A binder for this site on a BrnT family toxin from Phenylobacterium sp. has to cover aromatic and aliphatic side chains while accommodating the acidic groups and loop backbone around them. The source of every statement about binding here is a prediction, as is every structure, and nothing has been measured.

Target sequence: MSEQETSYFEWDEGKAELNLRKHGISFDDAAYALLGLALTQESSGYEETRFTSICIAEGRLIVVVWTPRDGAIRIISARAARTNERKQYDQAIGRSASARHIGLAKGRPTIG

Starting minibinder: QLLPGLGPENLEEYESIVEYLKKQLRELLRRNRERRRRGGSTEEEAQEIIEVIQQIQYYSILIYLIKQQQ

In silico complex, binder last:
Amino acid sequence: MSEQETSYFEWDEGKAELNLRKHGISFDDAAYALLGLALTQESSGYEETRFTSICIAEGRLIVVVWTPRDGAIRIISARAARTNERKQYDQAIGRSASARHIGLAKGRPTIG
Amino acid sequence: QLLPGLGPENLEEYESIVEYLKKQLRELLRRNRERRRRGGSTEEEAQEIIEVIQQIQYYSILIYLIKQQQ
Repeated sequence: MSEQETSYFEWDEGKAELNLRKHGISFDDAAYALLGLALTQESSGYEETRFTSICIAEGRLIVVVWTPRDGAIRIISARAARTNERKQYDQAIGRSASARHIGLAKGRPTIG
Repeated sequence: QLLPGLGPENLEEYESIVEYLKKQLRELLRRNRERRRRGGSTEEEAQEIIEVIQQIQYYSILIYLIKQQQ
């Protein structure tokens, strides 16, 4: 993990340690995965706005929950993807391969 | 009819775009931090952060697709 990539992120160190013990996934690996081959959706059912990203970390499909907070990307949790999340990811990647929009619907990237 | 290019030259192009977007993300986060200390609004910058992340992810998908063809 480059020093530059960890500067985007913050987290509670106690939660990171617990998450690593419980799920085998470090928040450092989750942070790296977020800025790569991933799909992000806004999560519903929370008072605070949260995002859920389906990512690849070390050949595994993981789900990272995060929120933009205090000028950083705060990682809340990271776990292995469930069966329905794997299907969702595969469908979205398959739509991109056929030149259709991925399941994010509205965001066409622009650079300028 | 127009599709994103998925050739070898596009790989270098898209990798450069991802690097540029990562630099923009770092700048946005620093600017957002400074605004909060001075009492500025962070809501507009939060939206910018999300959009830049989704752009990074989009181009990362294109890079993946190019590599799968090779």

The 70-residue binder presents two helices. Helix 1 runs past target Y8 toward the loop at D70 and G71, while helix 2 crosses target F51, W66 and I73 and continues to L37 and I93. Each candidate is made from the best design so far, the parent, and compared with it. Mutations always refer to the binder.

The first candidate combines L25F and A46E. On helix 1, L25 rests against target Y8 and L35; on helix 2, A46 meets target P68. The ranking is essentially unchanged, and the parent stays. F25 touches target F9, L35 and I73, E46 keeps P68, and the binder shifts. Contacts gained elsewhere may offset those lost along helix 1.

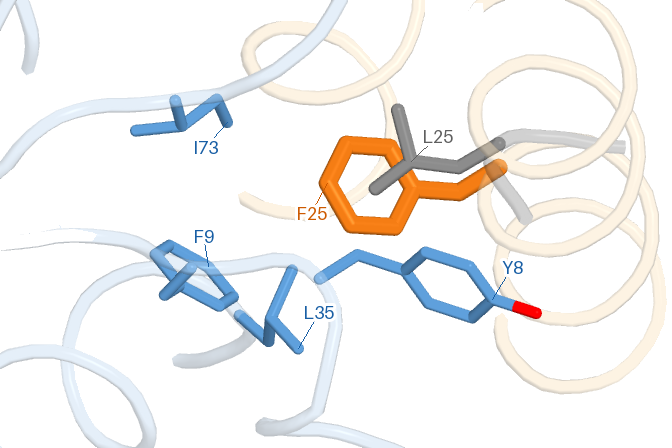
L25F with target Y8, F9, L35 and I73; close-ups show the old side chain in gray, the new in orange and target residues in blue. These views use one predicted model apiece and draw its polar contacts as dashes; the discussion ignores those that don't recur across predictions.

I61Y replaces a helix 2 isoleucine lying against target L37 and I93. Computed binding goes down. The tyrosine reaches the same partners, but binder L25 loses target L35. This aliphatic patch may suit a compact side chain better than a ring with a hydroxyl.

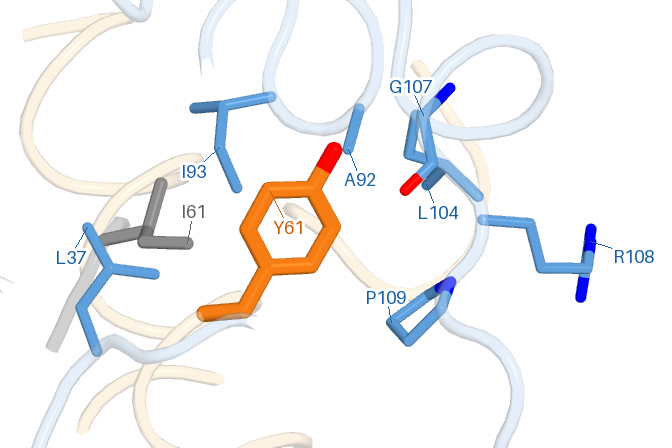
I61Y with target L37, I93 and their neighbors.

I50V removes a methylene from a helix 2 residue that touches target F51, W66 and P68. This candidate ranks better and becomes the parent. Valine keeps both aromatic partners and lets go of P68. The contacts do not explain the gain, though a smaller nonpolar group may fit more easily against the rings.

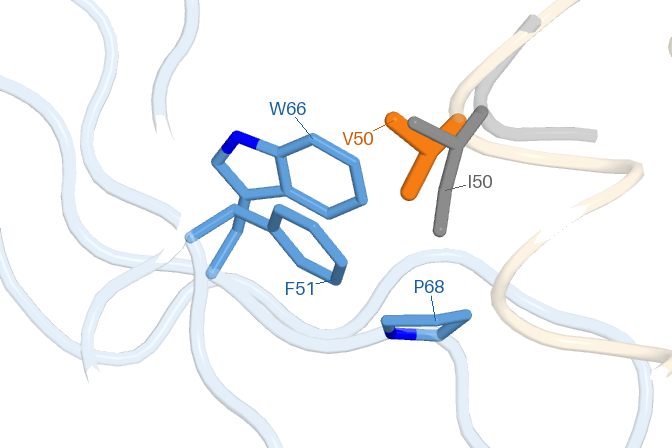
I50V with target F51, W66 and P68.

Next come R33Q and I49Q. R33, on helix 1, hydrogen-bonds to the backbone of target G71, and I49, on helix 2, contacts target P68. The pair ranks worse. In the shifted pose, both glutamines merely graze the target loop. Losing either the hydrogen bond or the nonpolar contact could account for the drop.

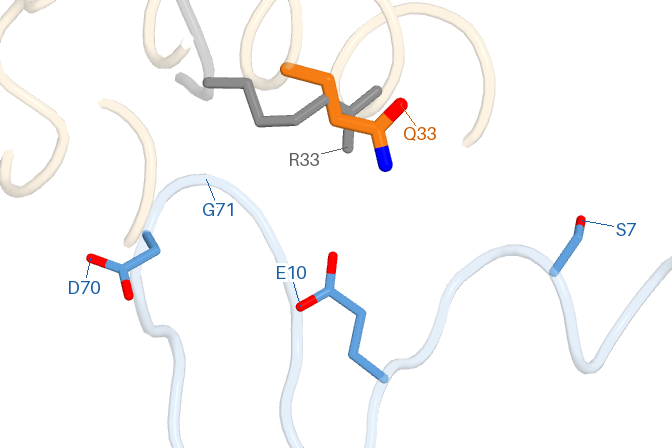
R33Q with target S7, E10, D70 and G71.

K22V changes a helix 1 lysine that makes a backbone hydrogen bond with target Y8. Predicted binding falls. Valine finds no lasting partner, the binder moves, and L25 comes away from target Y8. A short, branched residue probably cannot hold this end of the helix as lysine does.

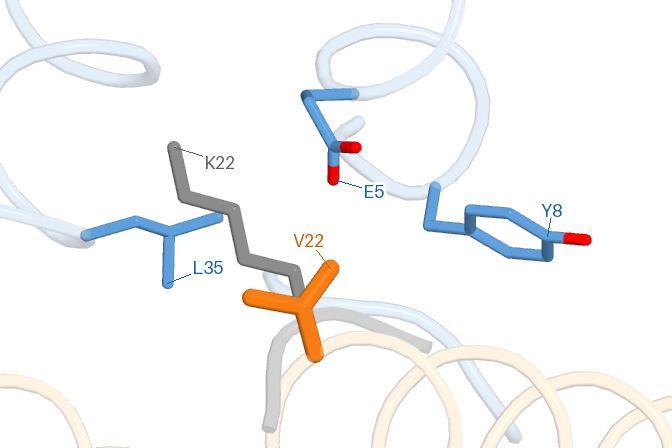
K22V with target E5, Y8 and L35.

E19A and L29R both lie on helix 1, where E19 has no regular partner and L29 sits against target Y8, G71, A72 and I73. The candidate ranks below the parent. R29 hydrogen-bonds to the backbone of target S7 and G71 and keeps Y8 and A72, but the pose changes and binder R33 loses G71. The new arginine may simply displace its neighbor, although E19A could also contribute.

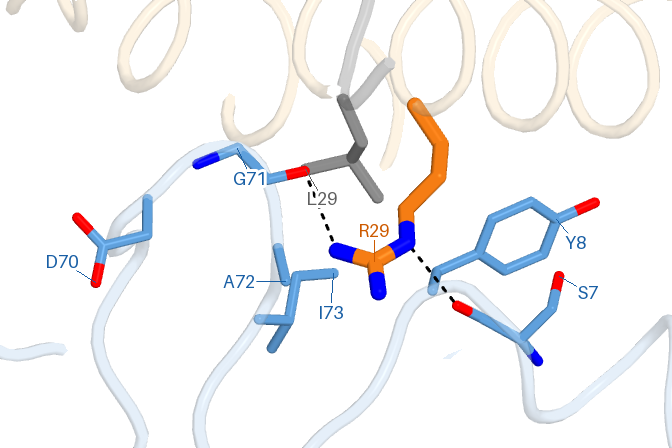
L29R with target S7, Y8, G71, A72 and I73.

E19F and E51W put aromatics in place of glutamates on helices 1 and 2, neither in steady contact with the target. Computed binding holds level, so the parent remains. The pose shifts, but neither ring finds a partner, which likely makes the added hydrophobic surface irrelevant to the interface.

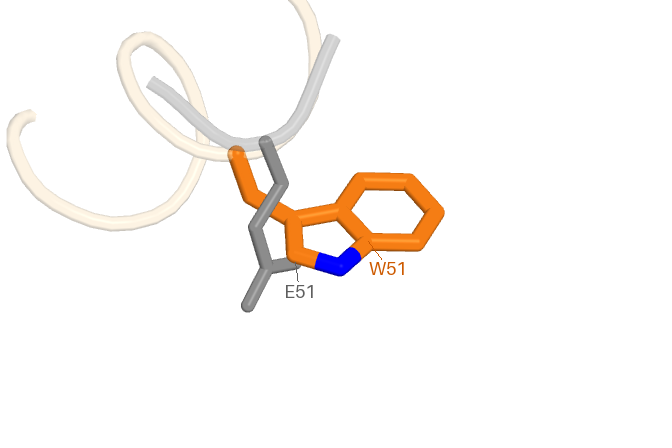
E51W, with no target residue near enough to draw.

L3F alters the binder's N-terminal loop, where leucine touches target A99. It ranks worse. The phenylalanine meets target S96 instead, and as the binder moves, R33 loses target G71 and I49 loses target P68. The cost may come from that distant rearrangement.

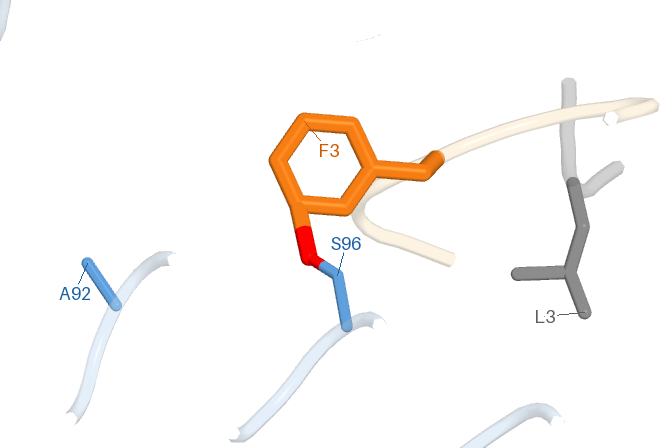
L3F with target A92 and S96, the old binder laid onto the new pose.

In the candidate with K23E and V50T, the outgoing lysine on helix 1 only brushes target Y8, while the valine lies against target F51 and W66. Predicted binding goes down. E23 has no stable contact, and T50 keeps both rings. Threonine resembles valine in shape, so its hydroxyl in a nonpolar spot is a plausible cause, but so is the charge reversal at 23.

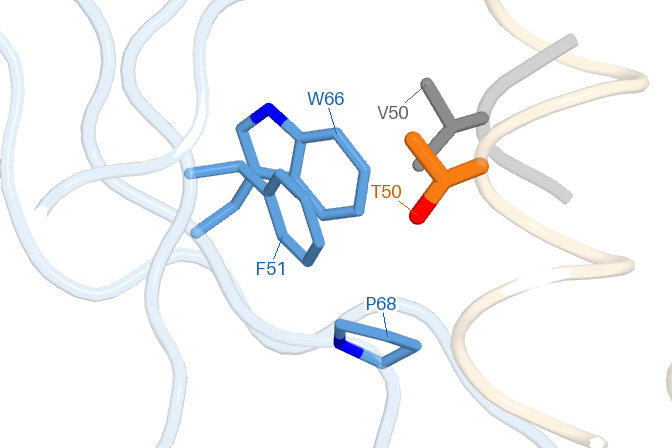
V50T with target F51, W66 and P68.

K23M, Q54F and Y64R arrive together. K23 skims target Y8; on helix 2, Q54 hydrogen-bonds to the backbone of target T40, and Y64 leans on target L37. The result ranks worse. M23 is out of contact, F54 meets target T40, F51 and W66, and R64 touches target L37 and I93. The new packing may not repay the lost hydrogen bond and a shift that pulls binder L29 off target G71, A72 and I73.

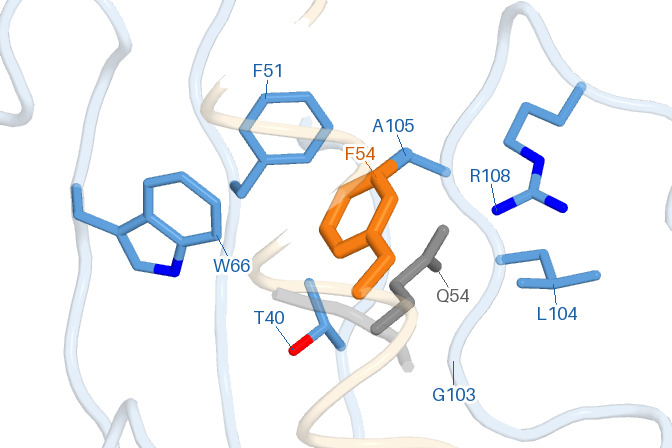
Q54F with target T40, F51, W66 and nearby residues.

K22R, K23N and R33A replace the helix 1 residues that respectively bond to target Y8, graze it, and bond to target G71. Down goes the computed binding. In a shifted pose, R22 forms a salt bridge with target E5 and a hydrogen bond to the L35 backbone, N23 has no partner, and A33 scarcely reaches G71. The lost bonds may outweigh the new ones, but no single mutation can be blamed.

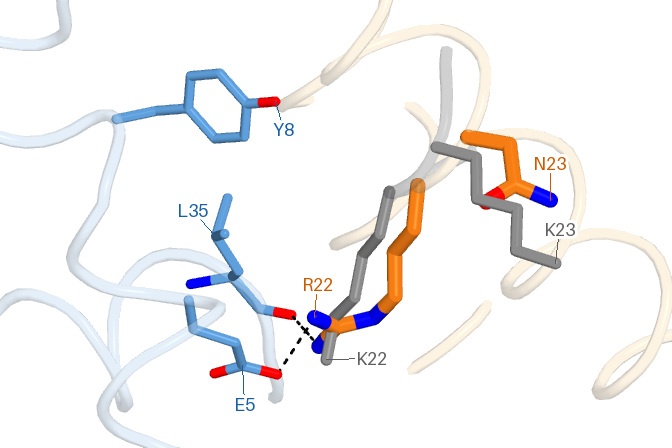
K22R and K23N with target E5, Y8 and L35.

L3P, R36G and Q70L all fall outside the helices. L3 touches target A99, R36 forms a salt bridge with target D70, and Q70 has no steady partner. The ranking hardly moves, and the parent is kept. The pose shifts, with P3 just brushing A99 and G36 and L70 out of contact. The R36 salt bridge seems dispensable, perhaps because water competes well for exposed charges.

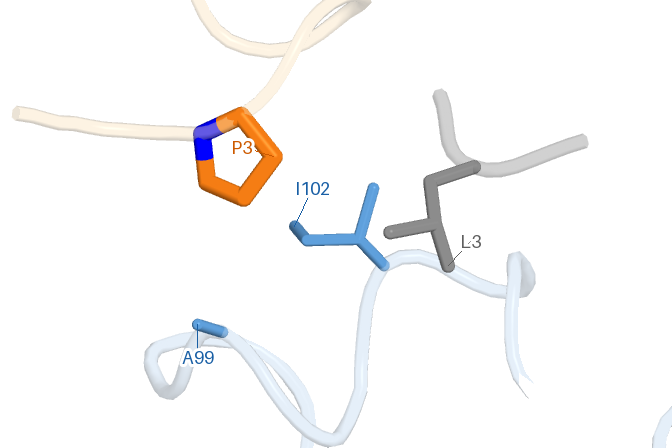
L3P with target A99 and I102, the old binder laid onto the new pose.

T42E, S60N and L65H span helix 2. T42 is out of contact, S60 rests on target G36, and L65 on target A97. Computed binding goes up, making this the new parent. The binder repositions, and N60 hydrogen-bonds to the backbone of target L35 and G36. H65 bonds to the backbone of target I93 and lies against I93 and I102, while E42 has no regular partner. Satisfying exposed backbone groups probably helps, though the mutations are not tested separately.

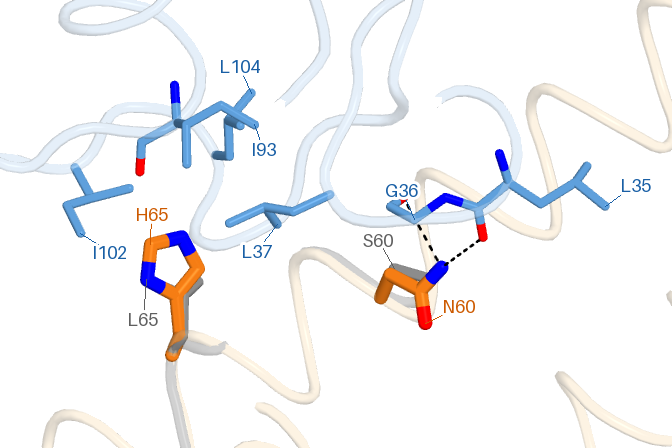
L65H and S60N with target L35, G36, I93 and I102, the old binder laid onto the new pose.

The next set is L6W, K22R and I56L. L6, in the N-terminal loop, has no steady contact, K22 now both pairs with target E5 and bonds to Y8, and I56 on helix 2 touches target L35. This candidate ranks worse. W6 reaches target I102, R22 keeps the lysine's bonds and adds one to the target L35 backbone, and L56 retains L35. These contacts offer no explanation for the decline.

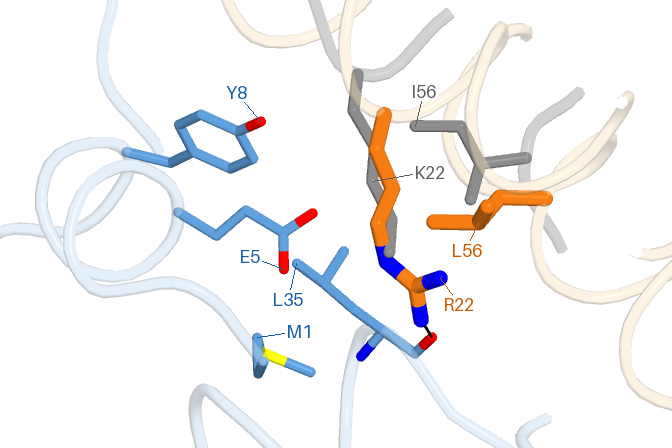
K22R and I56L with target M1, E5, Y8 and L35.

V50T and I53A change adjacent turns of helix 2, where V50 covers target F51 and W66, and I53 covers target L34, W66 and I73. The candidate ranks far worse. No reliable pose emerges, so new contacts cannot be read. Adding a hydroxyl while removing neighboring bulk probably undermines the hydrophobic center. The fall is steeper than with the earlier V50T, which hints at I53A, but the parent and accompanying mutation both differ.

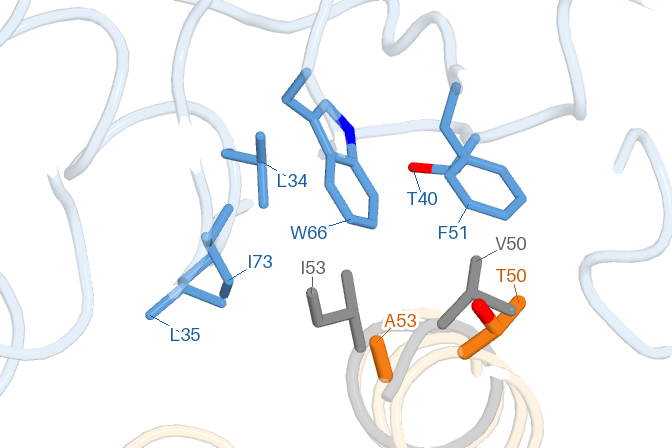
I53A and V50T with target L34, F51, W66 and I73, the variant laid onto the earlier design's pose.

L28I and L29R sit side by side on helix 1. L28 has no lasting contact, and L29 lies against target Y8, G71, A72 and I73. Predicted binding rises, and both mutations are carried forward. I28 touches target G71, while R29 keeps Y8 and A72, hydrogen-bonds to the backbone of S7 and D70, and forms a salt bridge with E10. Binder N32 and E45 also meet the target loop, and R36 releases D70. The E10 bridge, absent when L29R accompanied E19A, may matter, but so may I28 or the changed parent.

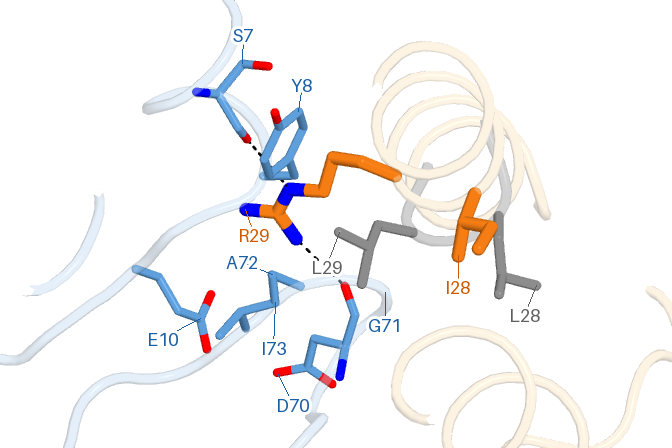
L29R and L28I with target S7, Y8, E10, D70, G71 and A72.

That candidate is the best overall. It carries L28I, L29R, T42E, I50V, S60N and L65H, has a confidently modelled interface, and ranks far better than the start.

Final sequence: QLLPGLGPENLEEYESIVEYLKKQLREIRRRNRERRRRGGSEEEEAQEIVEVIQQIQYYNILIYHIKQQQ

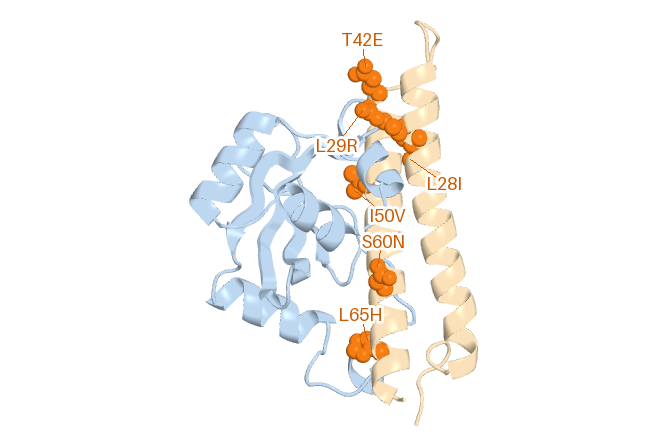
The final complex, with the target pale blue, the binder pale orange and side chains that differ from the start as orange spheres.

The predictions favor a nonpolar center on helix 2, with V50 and I53 over target F51, W66 and I73, I49 beside target P68, and I61 against target L37 and I93. Around it they favor side chains that hydrogen-bond to target backbone: Q57 at L34 and T40, N60 at L35 and G36, and H65 at I93. On helix 1, they favor K22 near target E5 and, alongside I28, R29 reaching past target Y8 to E10. Only the preferences at 22, 50 and 61 among these rest on single mutations.

They argue against valine at 22, tyrosine at 61 and phenylalanine at 3, and most strongly against making 50 polar while shrinking 53. Aromatics that miss the target bring no computed gain, and added contacts alone do not guarantee a better ranking.